Client: The target is a single-stranded DNA-binding protein from an unclassified member of candidate division Zixibacteria.

Target sequence: MSQTKLPSLNKVIIIGNLTRDPELRFTQSGVPVVNFKIASNKRYKDSLGIVKEDVCYIGVVAWEKLAESCRDYLKKGSAVLVEGELRSRLKENEDGTKRNFVEIKAFYIQFLDKKGEALTLETNSNLESTVSGNETDSLSGKS

Starting minibinder: PSDAELVAMIERIRQALIRKIAEEMGPPRSPDEPAYTERDAREVARQLGEGMLRRMREAALRLQAPESNIRLAATMLRLAQ

Folding the sequences together gives this model.
């Protein structure tokens, strides 16, 4: 009897702008990785009708070929759509205590820069674009 | 330099690159943490030059050096080109 019992879902889709240029780094074993942060802005009206702006900052990690593509195509201010999953990470403070924080492990990044074309950046697993194509131009990714 | 000496140079470079970031951020705590930057690797690649880097990569392949050494040598060679 088939039996995967617990449902699981961990999916994030967010649009934001890079806060600084991505920097390609490598693990101890030489695996390429990029970490960057995006700012996702939202405008709304408060109970008094005053327009407010909320900003969400969140880190994104991309690996291997996707990391290299981020280095090649993204810079401070680049607009992206990121699809991935939330990952908890532990970081050790100077006093030996541990702090938990959350970032997005990206497996799909779409470049939304106004220079005219969206460029889709992916990991090994291919993901369908989630962006409606009515006003968005697409650029063929190159390998 | 012999193949073994070339591979040893790769390992010394790898450790130096890792140490440079560790001075600022502490040593990496897991295999998945970033340990060195493309910027620093590019500087080393520029100093060594394409010819030496090609010899290093070939030596690492001939001696079946650890993947970490092979990856670094390949990365530096690509950055020098």
């Amino acid at each position: 009897m088939s039996q995967t019992k617990l449902p699981s879902l961990n999916k994030v889709i967010i649009i934001g702008n890079l806060t600084r240029d991505p920097e390609l780094r490598f693990t101890q074993s030489g695996v390429p990785v990029v970490n960057f942060k995006i700012a996702s802005n939202k405008r709304y009206k408060d109970s008094l009708g005053i327009v407010k702006e909320d900003v969400c900052y969140i880190g994104v990690v991309a690996w291997e070929k996707l990391a290299e593509s981020c280095r090649d195509y993204l810079k401070k201010g680049s607009a992206v759509l990121v699809e991935g999953e939330l990952r908890s990470r532990l970081k050790e403070n100077e006093d030996g205590t541990k702090r938990n924080f959350v970032e997005i492990k990206a497996f799909y990044i779409q470049f939304l820069d106004k220079k005219g074309e969206a460029l889709t950046l992916e990991t090994n697993s291919n993901l369908e674009s989630t962006v409606s194509g009515n006003e968005t131009d697409s650029l063929s990714g190159k390998s | 330099p012999s193949d073994a000496e070339l591979v040893a140079m790769i390992e010394r470079i790898r450790q130096a690159l890792i140490r440079k970031i560790a001075e600022e951020m502490g040593p990496p705590r897991s295999p998945d943490e970033p340990a060195y930057t493309e910027r620093d690797a590019r500087e080393v690649a520029r100093q060594l030059g394409e010819g030496m880097l090609r010899r290093m990569r070939e030596a690492a392949l001939r001696l079946q050096a650890p993947e970490s050494n092979i990856r670094l040598a390949a990365t530096m060679l690509r950055l020098a080109q």

Consultant: Every structure and outcome here is computed, and none is measured.

Client: Rate these binder mutations together for affinity: asparagine in place of Ala35 and alanine in place of Ser68.

Consultant: Strongly negative, by prediction, with no reliable binding pose. Ala35 pairs its backbone with target Phe26 and sits against Thr27 and Gln28, while Ser68 touches target Ser29. Asparagine may crowd the paired strands, but either mutation could be responsible.

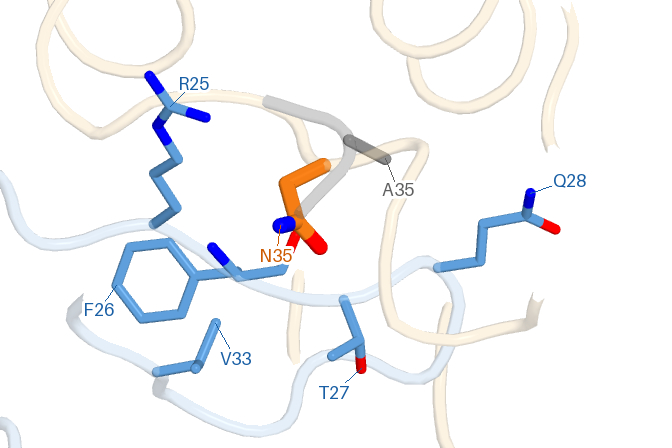
Asparagine in place of Ala35 near target Phe26, Thr27 and Gln28, with the old side chain gray, the new orange and target residues blue. Each close-up shows one of several predicted models, with close polar atoms joined by dashes; a bond that most other predictions lack is treated as absent in the text.

Client: Should I expect methionine in place of Arg14, with lysine in place of Ala35, to boost binding?

Consultant: No, expect a steep decline and no settled pose. Methionine cannot reproduce Arg14's hydrogen bond to the backbone of target Gln28, and lysine may be too long for the strand. Their effects cannot be separated.

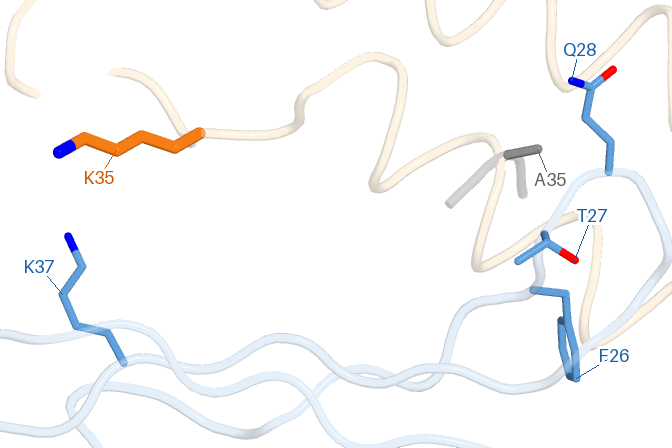
Lysine in place of Ala35, overlaid on the baseline pose near target Phe26, Thr27 and Gln28.

Client: Is the variant with glutamate in place of Arg39 a better binder than the baseline?

Consultant: No, it is predicted to be far poorer, with uncertain placement. Arg39 forms a salt bridge with target Glu23, so reversing its charge probably turns attraction into repulsion.

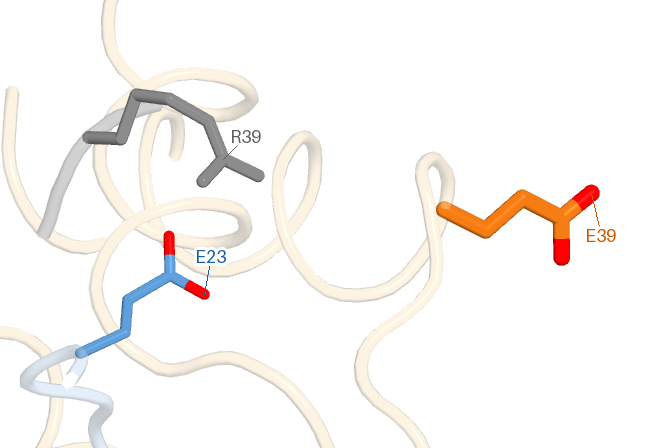
Glutamate in place of Arg39, overlaid on the baseline pose near target Glu23.

Client: Will proline in place of Asp32 let the binder engage more strongly?

Consultant: No, much less strongly in the model, which finds no convincing complex. Asp32 rests against target Trp63, and proline's rigid ring may distort the binder loop making that contact.

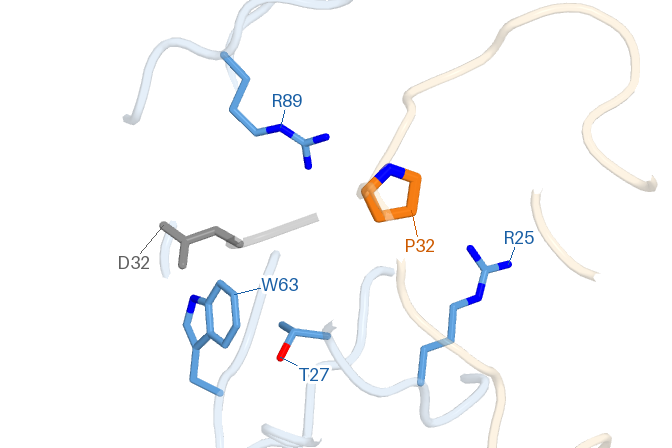
Proline in place of Asp32, overlaid on the baseline pose near target Trp63.

Client: Predict the consequence of alanine in place of Tyr36 plus proline in place of Ser68.

Consultant: Probably far weaker engagement, without a dependable pose. Tyr36 both pairs its backbone with target Phe26 and lies against it. Alanine removes the aromatic ring, while proline could disturb the binder's fourth helix beside target Ser29. Either might suffice.

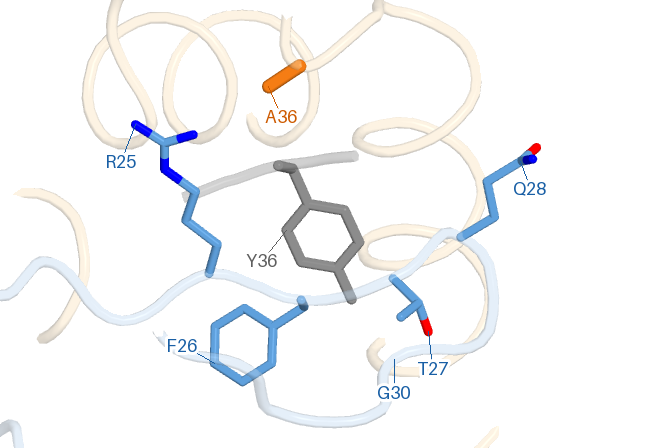
Alanine in place of Tyr36, overlaid on the baseline pose near target Phe26.

Client: How does proline in place of Arg29 rate for affinity?

Consultant: Very negative, most likely, and the pose is unresolved. Proline cannot make Arg29's salt bridge with target Glu92, but it also restricts the loop, so the bridge need not be the cause.

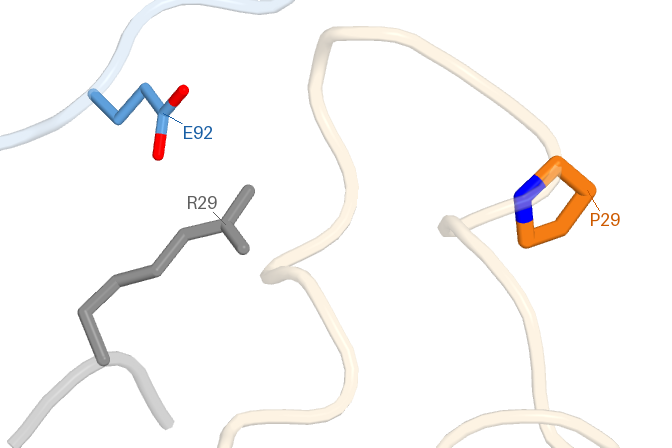
Proline in place of Arg29, overlaid on the baseline pose near target Glu92.

Client: Should I expect a boost from glutamate in place of Asp32 and proline in place of Arg39?

Consultant: No, expect a clear decline. Glu32 keeps the contact with target Trp63 and adds a salt bridge to target Arg87, while binder Arg78 gains one with target Glu68. However, binder positions 37 and 39 both lose target Glu23. That loss, or proline straining the second helix, may outweigh the gains.

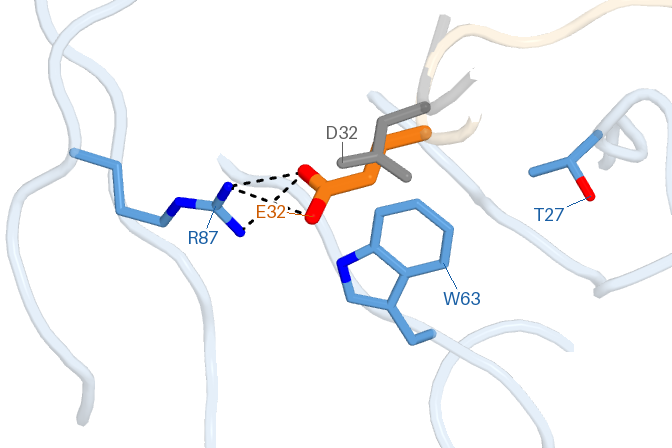
Glutamate in place of Asp32 near target Trp63 and Arg87.

Client: Does leucine in place of Arg14, with histidine in place of Arg71, make a better binder?

Consultant: No, a far poorer one is predicted, with no trustworthy pose. Leucine cannot hydrogen-bond to target Gln28, and histidine may fall short of target Gly30, which binder Arg71 touches. Neither is tested alone.

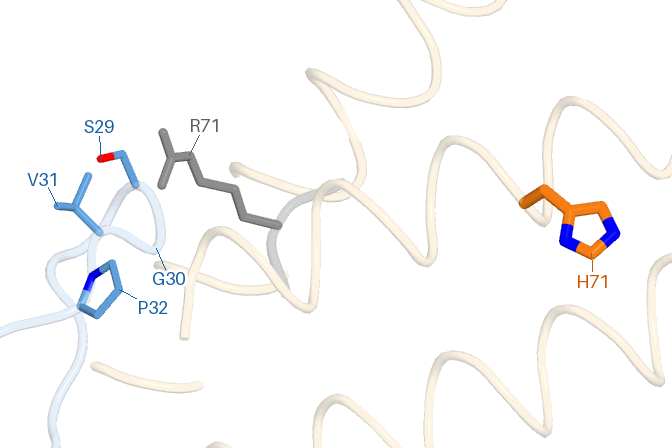
Histidine in place of binder Arg71, overlaid on the baseline pose near target Ser29 and Gly30.

Client: Will histidine in place of Arg29 strengthen engagement?

Consultant: No, modelled engagement is much weaker, and the binder finds no definite position. Shorter and mostly neutral, histidine is unlikely to keep the bridge to target Glu92, though that may not explain so large a drop.

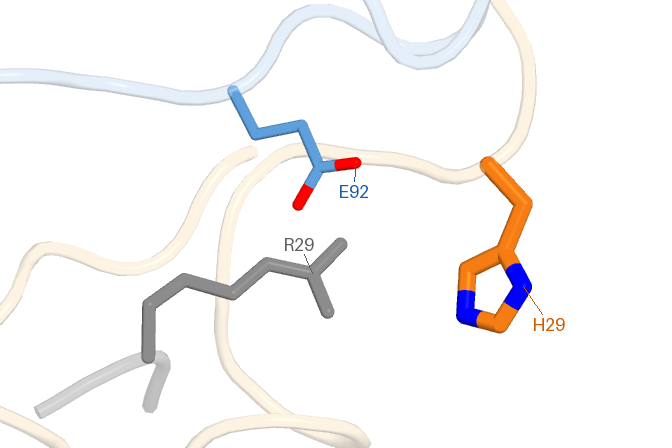
Histidine in place of Arg29, overlaid on the baseline pose near target Glu92.

Client: Predict what glutamate in place of Thr37 does.

Consultant: Probably much weaker engagement, with no credible pose. Thr37 fits against target Glu23 and Arg25. Glutamate brings extra length and a like charge near Glu23, and either could unsettle the strand.

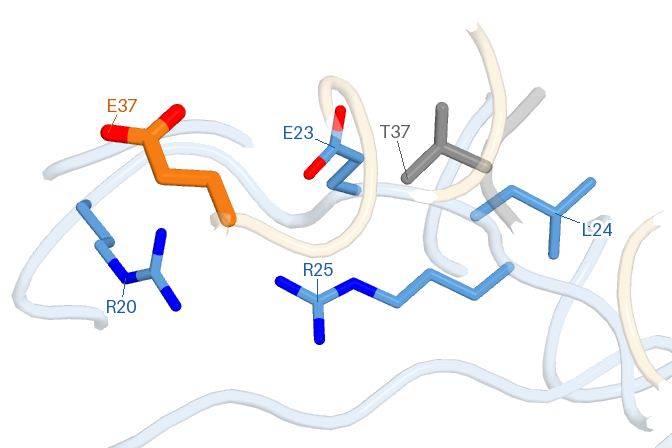
Glutamate in place of Thr37, overlaid on the baseline pose near target Glu23 and Arg25.

Client: Rate alanine in place of Glu38.

Consultant: Sharply negative, most likely, leaving the pose in doubt. Glu38 pairs its backbone with target Leu24, touches Leu24 and Phe26, and forms a salt bridge with target Arg71. Alanine could keep the backbone bond, so the missing side chain probably matters.

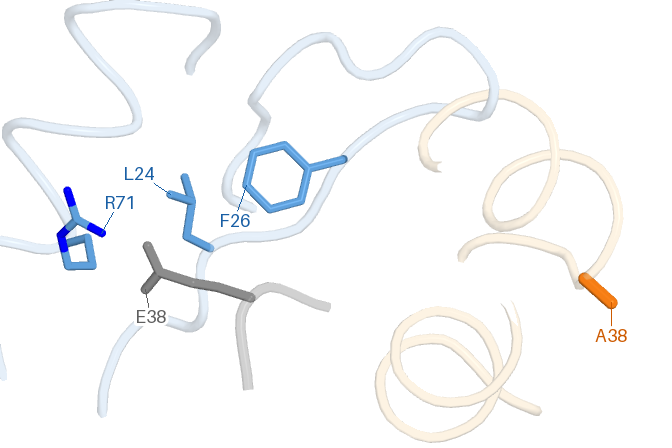
Alanine in place of Glu38, overlaid on the baseline pose near target Leu24, Phe26 and Arg71.

Client: Should I expect leucine in place of Thr37 to help binding?

Consultant: No, expect a large decline and no reliable complex. Since uncharged leucine also fares badly, the spot beside target Glu23 and Arg25 may need threonine's compact, polar, strand-favoring side chain.

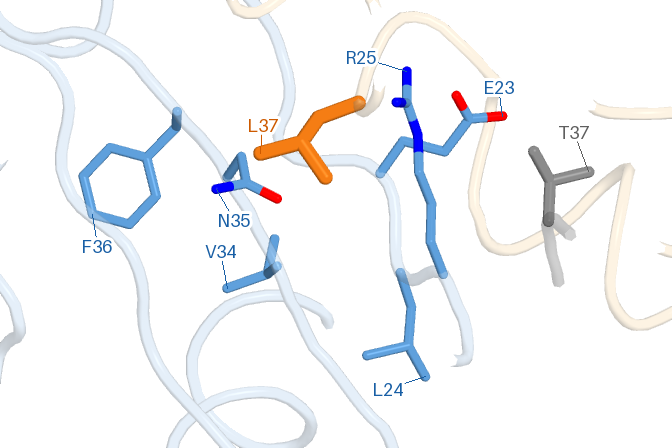
Leucine in place of Thr37, overlaid on the baseline pose near target Glu23 and Arg25.

Client: Does glutamate in place of Arg29, with valine in place of Ala41, improve on the baseline?

Consultant: Yes, it is predicted to bind better, and becomes the baseline. Ala41 has no consistent target contact, whereas the larger valine reaches target Phe26. Binder Arg71 also gains a hydrogen bond to target Ser29's backbone. Glu29 only grazes target Leu90, Lys91 and Glu92, so the old salt bridge is dispensable here. Better hydrophobic packing is a plausible explanation, but neither mutation is isolated.

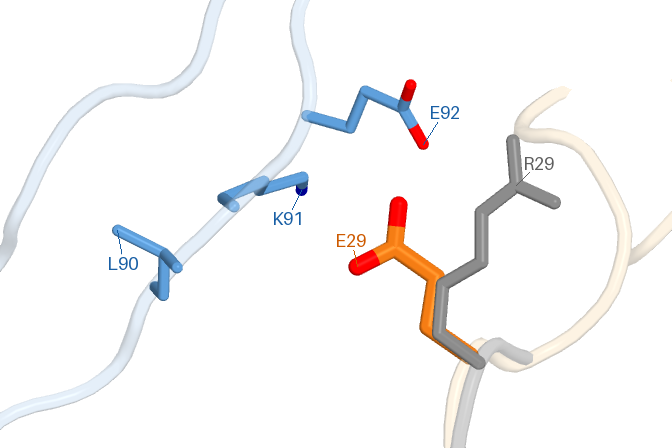
Glutamate in place of Arg29 near target Leu90, Lys91 and Glu92.

Client: Will histidine in place of Ile21 let the binder engage more strongly?

Consultant: Yes, more strongly by prediction, and it joins Glu29 and Val41 in the baseline. Ile21, in the first helix, makes no lasting target contact, and histidine only brushes target Arg25. So faint a contact does not explain the gain.

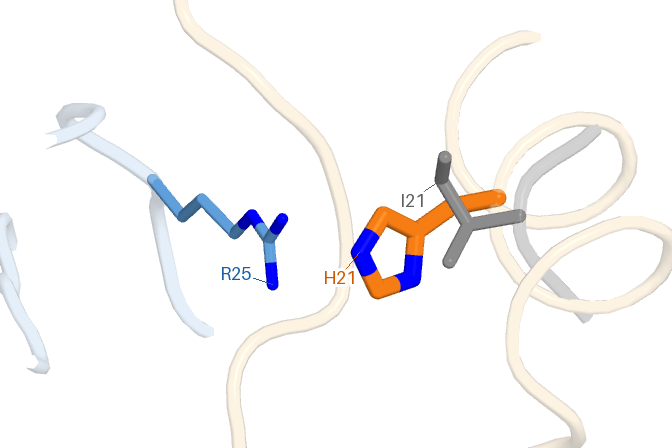
Histidine in place of Ile21 near target Arg25.

Client: Predict the effect of glutamate in place of Met25.

Consultant: Probably no real change in engagement, so Met25 stays. Glutamate turns a glancing contact with target Arg25 into a salt bridge, whose benefit may be offset by the cost of shedding water.

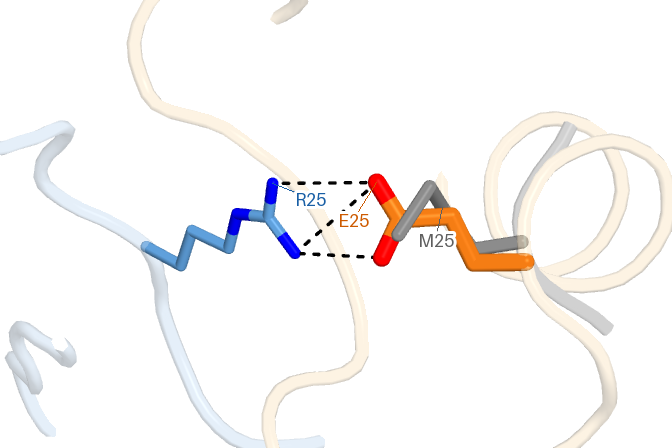
Glutamate in place of Met25 near target Arg25.

Client: Rate leucine in place of Ser30 together with methionine in place of Asp32.

Consultant: Strongly negative, most likely, with no clear pose. Ser30 skims target Gln28, and Asp32 lies against target Trp63. Two larger hydrophobic side chains may reshape this loop, though their separate effects are unknown.

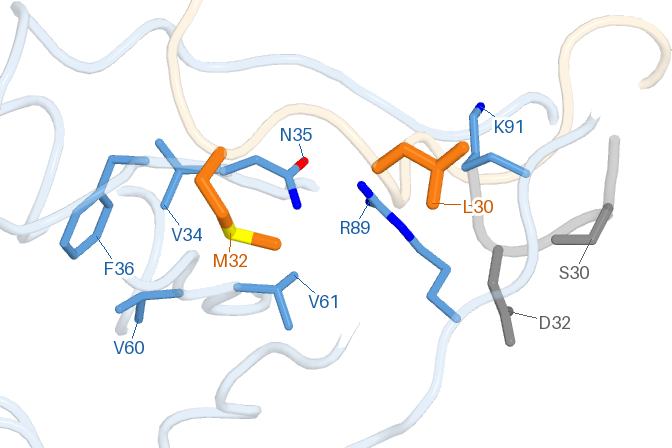
Leucine in place of Ser30 and methionine in place of Asp32, overlaid on the baseline pose with target Val60, Arg89 and Lys91 drawn.

Client: Should I expect isoleucine in place of Thr75 to boost binding?

Consultant: No, expect about the same, so Thr75 stays. Both branched side chains contact target Phe26, and binder Arg71 gains a further hydrogen bond to target Ser29, without evident benefit.

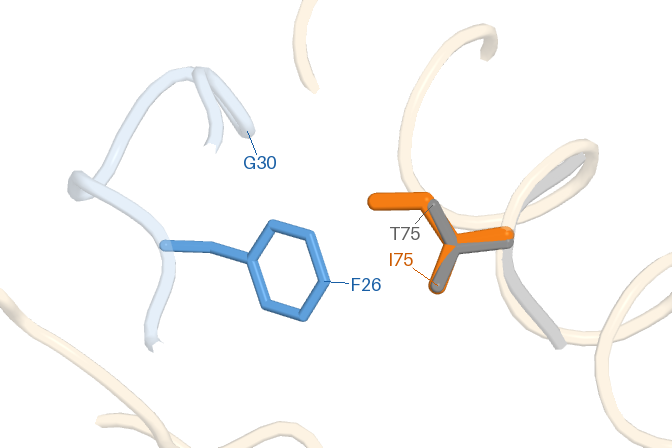
Isoleucine in place of Thr75 near target Phe26 and Gly30.

Client: Which design comes out best, and what does this target want?

Consultant: The one carrying His21, Glu29 and Val41, with a confidently modelled interface and far better predicted binding than the start.

Final sequence: PSDAELVAMIERIRQALIRKHAEEMGPPESPDEPAYTERDVREVARQLGEGMLRRMREAALRLQAPESNIRLAATMLRLAQ

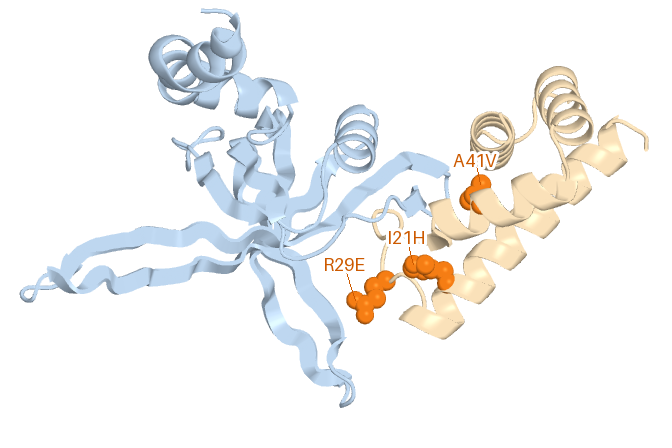
The final complex, with the target pale blue, the binder pale orange and side chains differing from the start as orange spheres.

Consultant: The predictions favor backbone pairing of binder residues 35, 36 and 38 with target Phe26 and Leu24, keeping small Ala35 and compact Thr37. They favor surrounding Phe26 with aromatic Tyr36, Val41 and threonine or isoleucine at 75. Acidic Glu38 suits target Arg71, and basic Arg39 suits target Glu23. Binder Arg14 and Arg71 supply hydrogen bonds to the target's Gln28–Ser29 loop, although neither is varied alone. Histidine is preferred to isoleucine at 21, for unclear reasons.

The predictions disfavor proline at 29 or 32, histidine at 29, larger side chains at 37, trimming Glu38 and reversing the charge at 39. They also suggest that an added salt bridge alone is no assurance of improvement.